# Fitting a minibinder to TnpV

Our target was the transposon-encoded protein TnpV from Thomasclavelia cocleata. Its binding site combined a helical face, carrying both hydrophobic and polar side chains, with nearby strands and loops.

Here is the target sequence: MINKDNTNNKIQFEKIGDIYYPVFNDMQPSLGFYAKKRKEYLKKYYPHQYVQLLKDKQYKKRLFILNCYCEQLYQKRKEKILKRYTTISKTQLKNISTEIQMNTLNEYVYQTKEVIFDGKDFKISE

And here is the 64-residue minibinder we began with: DEYENLLLFQYRFLIKQFPEQAGSEEFDRRMRPYLRYFMKEYLGEDYSEEEVRAIYERLKRAAQ

In silico complex, binder last:
């Protein structure tokens, strides 16, 4: 049984190639996870857009914006749900984290819609 | 500059999640190469280590 306080206070880094990627302890995807998943999705189902992503700086910037939005949204949703608990089991935390991650992927990443950043806030482009 | 604001927003997010590590030398040492990678891969900016350090220090000051 993992106490909520015990799981939240350290960032870990993993080395992939020459780059250290931050990794969260609670099944949080590493930074860049949502961008990576969108790239995989576009490669499989929308290859024309994937080719543009490889060549076009603006597509890469929009992908980064989407990634940042999804990372913020995941944490916001997780914080909202977890405030309902005084203690939480490791299994409950894993299930909640997995559900939030999958919902975020399905809603924003496994889509072709884009996110716009205006310097202050994110907006969804329909 | 709009992307520097996005980087600042993301940096503030990270230090809020890990307040005990924020600003430590170990955290900074690992964050700078990660920031360099993201700027190169997603923003198309291939900054030197010196330029990345300057950008990172600006983010730290702005986040305080």
């Amino acid at each position: 049984m993992i106490n909520k306080d015990n799981t939240n206070n350290k960032i870990q880094f993993e080395k992939i190639g020459d780059i250290y990627y931050p990794v969260f302890n609670d099944m949080q995807p590493s930074l860049g996870f949502y961008a990576k998943k969108r790239k995989e999705y576009l490669k499989k189902y929308y290859p024309h857009q994937y080719v543009q992503l490889l060549k076009d700086k603006q597509y890469k910037k929009r992908l980064f914006i989407l990634n940042c939005y999804c990372e913020q949204l995941y944490q916001k949703r997780k914080e909202k749900i977890l405030k309902r608990y005084t203690t939480i089991s490791k299994t409950q935390l894993k299930n909640i984290s997995t559900e939030i991650q999958m919902n975020t992927l399905n809603e924003y990443v496994y889509q072709t819609k884009e996110v716009i950043f205006d310097g202050k806030d994110f907006k969804i482009s329909e | 500059d709009e992307y520097e604001n996005l980087l600042l927003f993301q940096y503030r997010f990270l230090i809020k999640q890990f307040p005990e590590q924020a600003g430590s030398e170990e955290f900074d040492r690992r964050m700078r190469p990660y920031l360099r990678y993201f700027m190169k891969e997603y923003l198309g900016e291939d900054y030197s280590e010196e330029e990345v350090r300057a950008i990172y220090e600006r983010l730290k000051r702005a986040a305080q």

All structures and changes in binding were computed predictions, and none was checked by measurement. Each mutant was built on the current lead, the best design up to that point, and compared with it. Replacements always refer to the binder.

## The helical face and its surroundings

We began with L6->Q + E45->D. In the binder's first helix, L6 lay against target F64, I65, C68, F117 and F122, while the binder's loop residue E45 formed a salt bridge with target K57. For this variant, the predicted interface was worse, and no reliable binding arrangement emerged. A polar amide probably suited that greasy patch poorly, though shortening the acid may also have mattered.

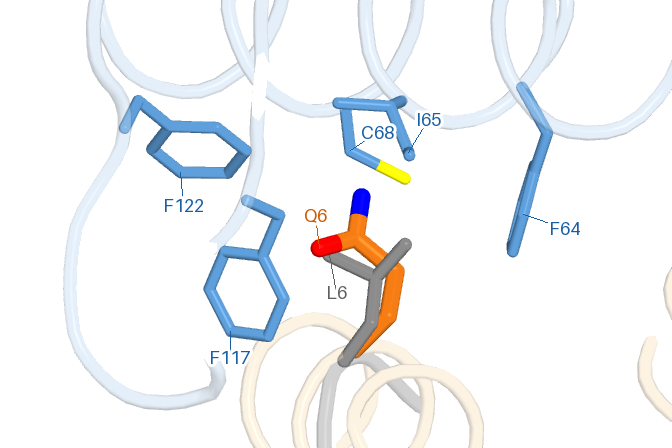
L6->Q beside target F64, I65, C68, F117 and F122, with the old side chain gray, the new one orange and target residues blue. The close-ups each come from a single predicted structure, whose polar contacts are dashed; the text goes by what most predictions agree on, which may be fewer bonds.

Next came Y3->D + R30->W + L43->Q. The tyrosine had touched target K61 and I65, the arginine target F13 and Y20, and the leucine target F64. The predicted call: about the same, so the starting design stayed. The aspartate made a salt bridge with target K61, the tryptophan kept the arginine's partners, and the glutamine found no lasting contact. Gains and losses may have cancelled.

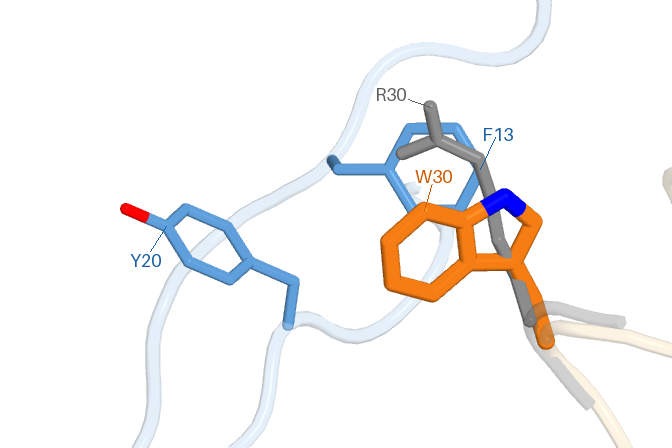
R30->W beside target F13 and Y20.

Q21->E + L43->M changed a loop glutamine resting on target K10 and I11, along with that same leucine on target F64. Following these replacements, the binder was expected to bind about as strongly as before, and neither was kept. The glutamate added a hydrogen bond to the backbone of target K10, while the methionine only grazed target K57. Twice now, the leucine's contact had gone without an evident net cost.

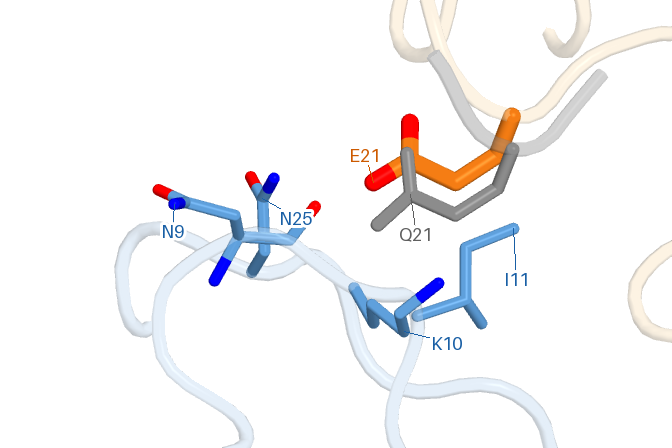
Q21->E near target N9, K10, I11 and N25.

Then consider L6->P + Q10->V + R30->A. The leucine occupied the hydrophobic patch, the glutamine touched target C68 and hydrogen-bonded to target E71 and Q72, and the arginine lay on target F13 and Y20. Per the model, binding moved downward from the current lead. The binder could not be placed reliably; losing the glutamine's hydrogen bonds was one possible cause.

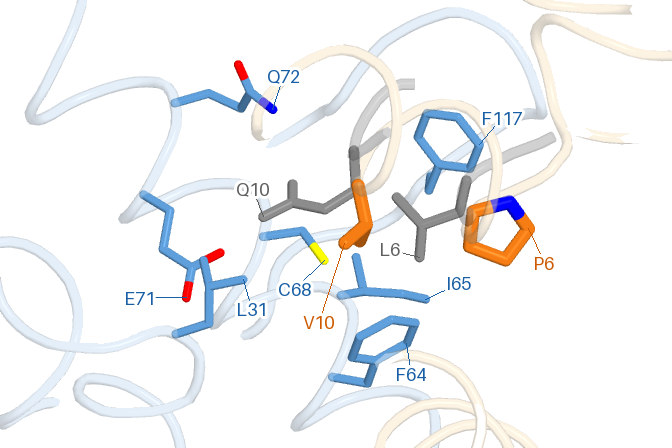
L6->P + Q10->V with target F64, I65, C68, E71 and Q72.

L6->P + K16->R + F38->I changed that leucine again, plus a lysine with no stable partner and a second-helix phenylalanine touching target L31, G32 and F64. For this variant, the predicted interface was better, and it became the current lead. The binder shifted, with the proline on target I65, C68, F117 and F122, the isoleucine on target F64, and the arginine still free. Binder Y3 now reached target Y69 and Q72, and binder E2 gained a backbone hydrogen bond with target K76. Proline often fits near a helix's start, but its differing fortunes suggested that the accompanying replacements mattered.

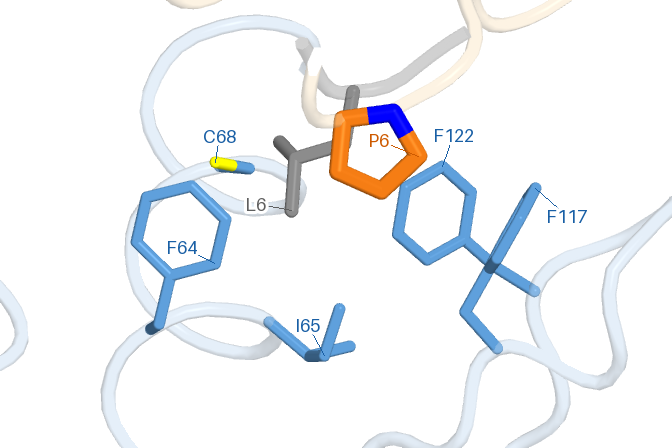
L6->P among target F64, I65, C68, F117 and F122.

## The target's strands and long loop

Y34->E + Y37->W altered the second helix. Both tyrosines had touched target Y21, and binder Y34 also met target P22 and hydrogen-bonded to the backbone of target P29. The computed call: worse. No dependable complex emerged, perhaps because glutamate gave up the ring's packing and brought negative charge near target D26.

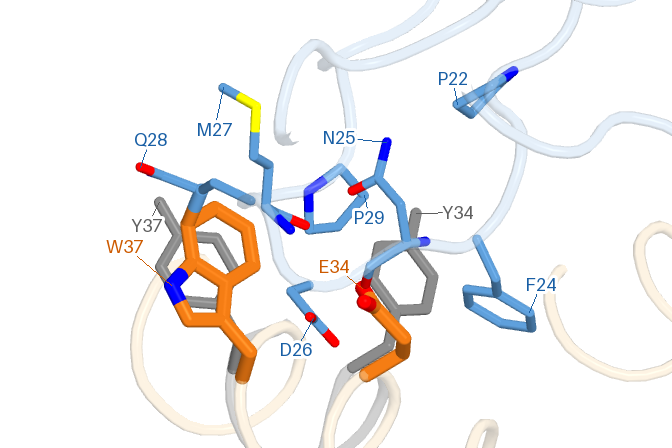
Y34->E + Y37->W near target P22, F24, D26 and P29.

In E4->M + Y42->D, the glutamate had made a backbone hydrogen bond with target Q72. The tyrosine had rested against target S30, K60 and F64, hydrogen-bonding to that serine's backbone. Following this pair, the binder was predicted to bind far more weakly, and its position became uncertain. A short, charged aspartate was plausibly a poor substitute for a ring beside target F64.

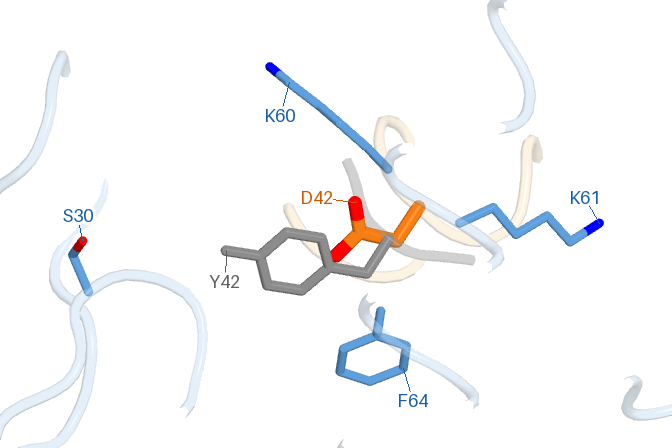
Y42->D beside target S30, K60, K61 and F64.

Q21->F + Y34->K revisited the glutamine on target K10 and I11 and the tyrosine on target Y21, P22 and P29. Modelled binding moved upward, and both replacements were carried forward. The binder shifted again, setting the phenylalanine against target Y20, Y21 and P22 and the lysine against target F24. An aromatic side chain likely suited this ring-rich surface, although the lysine may have contributed too.

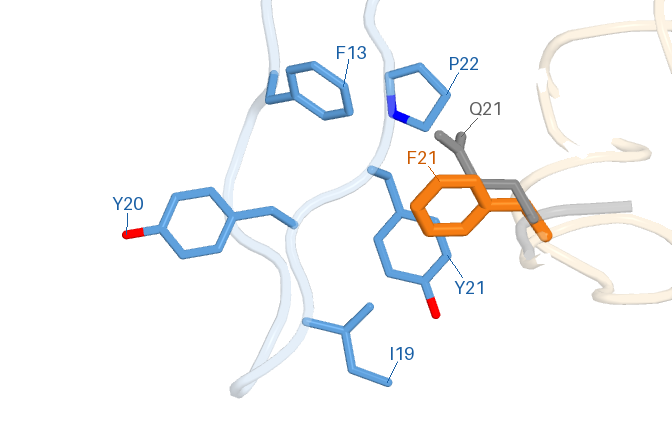
Q21->F with target F13, I19, Y20, Y21 and P22.

Next was M31->I + Y42->I + L43->D. The methionine had touched target F24 and the leucine target F64; the tyrosine met target L31, K60 and F64 and hydrogen-bonded to the backbone of target P29. For this variant, the computed interface was far worse, with no trustworthy placement. Removing a ring and adding an acid near target F64 offered a likely explanation, and isoleucines may also have suited the helix less well.

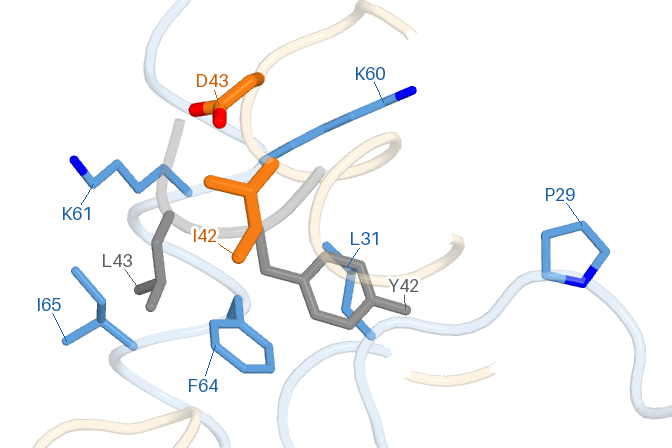
Y42->I + L43->D near target P29, L31, K60 and F64.

F18->Y + R30->A + Y42->F changed that same tyrosine, a phenylalanine on target I11, P22 and F24, and an arginine paired with target E14. The predicted call: better, making this the current lead. Binder Y18 hydrogen-bonded to target D26, and binder A30 touched target F24. Binder F42 nestled against target P29, S30, L31 and F64, with a hydrogen bond between its backbone and that of target K61. Apparently neither the hydroxyl at position 42 nor the arginine's salt bridge was essential.

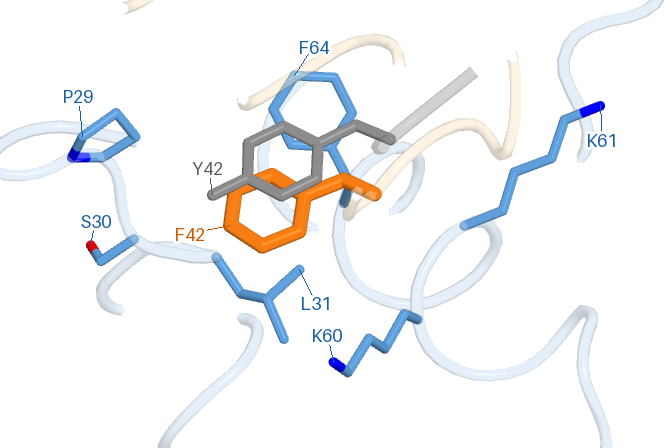
Y42->F among target P29, S30, L31, K61 and F64.

Then came Q10->V + Q17->K + F21->Y. Binder Q10 by now touched target M1, binder Q17 only brushed target N9 and M27, and binder F21 lay on target I11, F13, P22 and F24. Following these replacements, the binder was expected to bind more weakly. The valine reached target F64 and the lysine formed a salt bridge with target D26, but the tyrosine lacked the contact with target F13, and binder F42 lost target P29. Lost packing may have outweighed the gains.

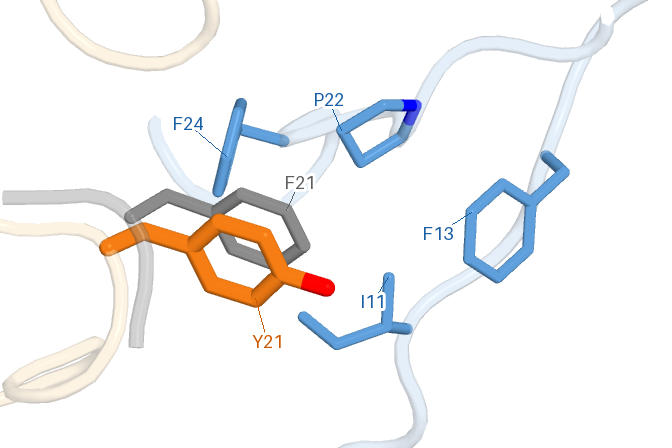
F21->Y beside target I11, F13, P22 and F24.

## The binder's N-terminus and two helices

In E2->Y + F9->E, the original glutamate had a backbone hydrogen bond with target K76, and the phenylalanine lay across target M1, E71 and Q72. Per the model, binding moved sharply downward, leaving no convincing arrangement. Trading a broad ring for an acid beside target E71 could have both removed packing and introduced repulsion.

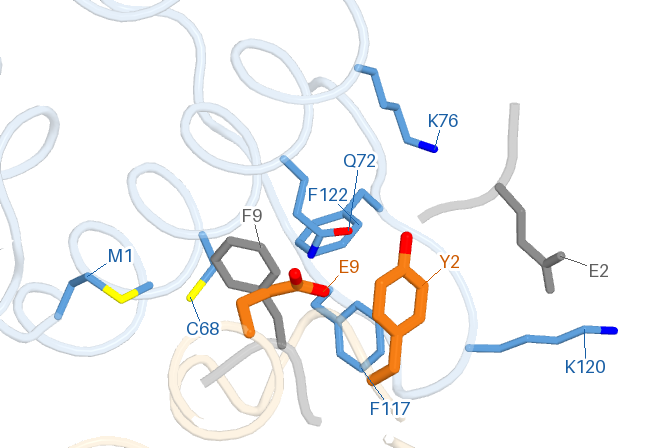
E2->Y + F9->E near target M1, C68, Q72 and K76.

P6->L + I38->F restored two starting residues. The proline had contacted target I65, C68, F117 and F122, and the isoleucine target P29 and F64. For this variant, the predicted interface was far worse, and the binder could not be confidently positioned. After the intervening shifts, the larger side chains may simply no longer have fitted.

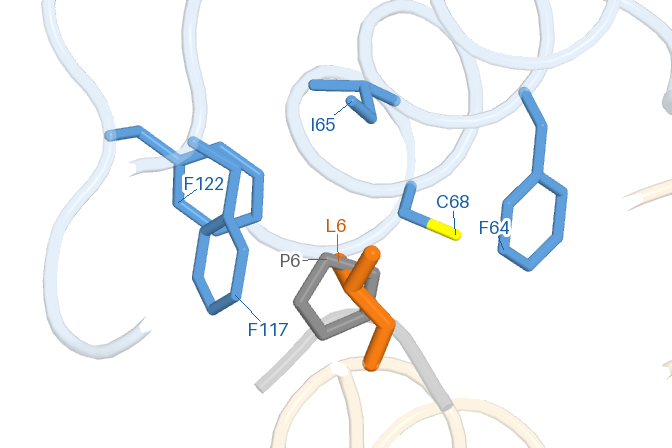
P6->L among target F64, I65, C68, F117 and F122.

E4->K + A30->T + K34->E replaced the glutamate with a backbone hydrogen bond to target Q72, the alanine on target F24 and the lysine now on target P29. The computed call: far worse. There was no reliable complex to explain why, but this was the second unsuccessful mutant with glutamate at position 34, suggesting that an acid was unwelcome there.

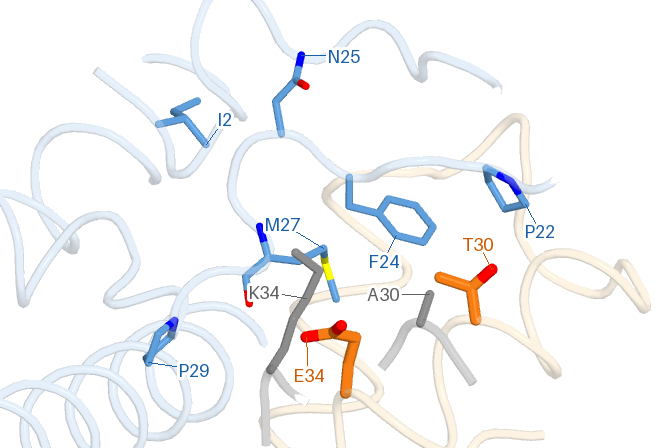
A30->T + K34->E near target P22, F24, M27 and P29.

E2->N + Q10->W changed the residues contacting target K76 and M1, respectively. Following this pair, the binder was predicted to bind more strongly, and it became the current lead. The asparagine kept the backbone hydrogen bond, while the tryptophan had no persistent target partner. Binder F9 gained target C68, and binder Y18 lost its hydrogen bond to target D26. These contacts did not readily explain the improvement.

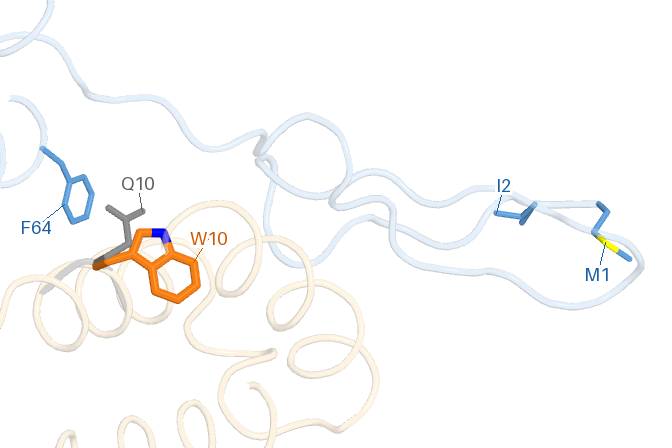
Q10->W with target M1, I2 and F64.

## The loop between the binder's helices

In N2->S + F21->L + E41->V, the asparagine had bonded to target K76, the phenylalanine covered target I11, F13, P22 and F24, and the glutamate scarcely reached target K60. Modelled binding moved downward from the current lead. In a shifted complex, the serine kept the backbone bond and the valine touched target L31 and K60, but the leucine held only target F13. It was probably too small to span that patch.

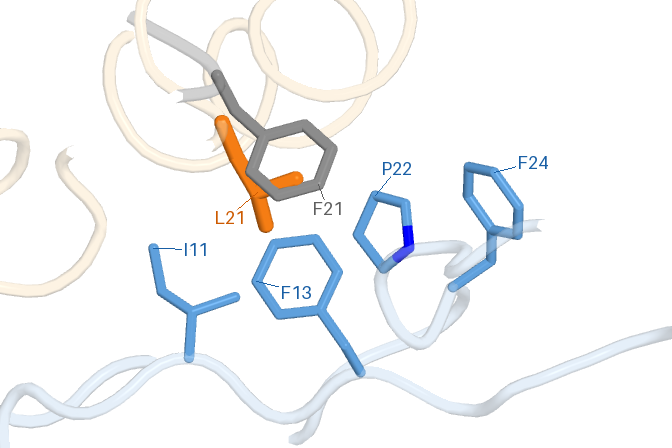
F21->L beside target I11, F13, P22 and F24.

N2->D + P6->T + F21->W changed the same asparagine and phenylalanine, plus the proline on target I65, C68, F117 and F122. For this variant, the predicted interface was far worse, with no credible placement. Threonine's hydroxyl may have suited the hydrophobic patch poorly, or tryptophan may have been too bulky; the effects could not be separated.

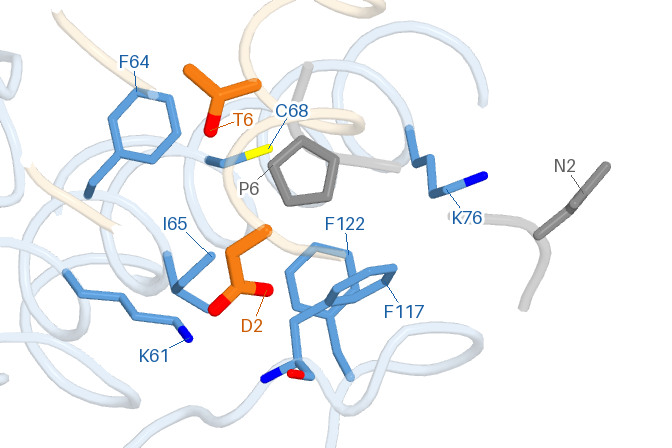
N2->D + P6->T near target I65, C68, K76, F117 and F122.

## The whole interface

The best design was therefore the one reached with E2->N + Q10->W, and it was predicted to bind far better than the start, through a confidently modelled interface. Altogether it carried E2->N + L6->P + Q10->W + K16->R + F18->Y + Q21->F + R30->A + Y34->K + F38->I + Y42->F.

Its sequence was: DNYENPLLFWYRFLIRQYPEFAGSEEFDRAMRPKLRYIMKEFLGEDYSEEEVRAIYERLKRAAQ

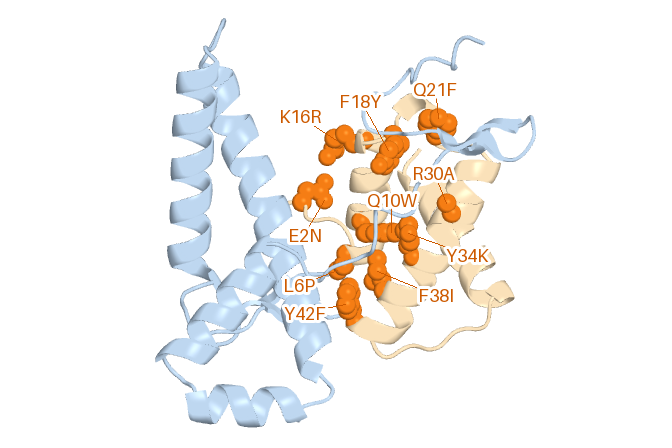
The final complex, with the target pale blue, the binder pale orange and side chains that differ from the start as orange spheres.

So what did this target want? Replacements always came in groups, so each preference remains an inference. On the helical face, the predictions favored a compact proline at binder position 6, against target I65, C68, F117 and F122, with aromatic rings at binder positions 3 and 9 around target Q72. Binder positions 2 and 4 supplied backbone hydrogen bonds.

Across the strands and loops, they favored phenylalanine at binder position 21, spanning target I11, F13, P22 and F24, supported by binder Y18, A30 and M31. Around target P29 and F64, they favored isoleucine at binder position 38 and an aromatic ring at 42, with lysine at 34 beside the target's loop.

They disfavored mutants with acids at binder positions 9, 34, 42 or 43, polar side chains at 6, valine at 10, or tyrosine, leucine or tryptophan in place of binder F21. And once the binder had shifted, they disfavored restoring the larger side chains at 6 and 38 together.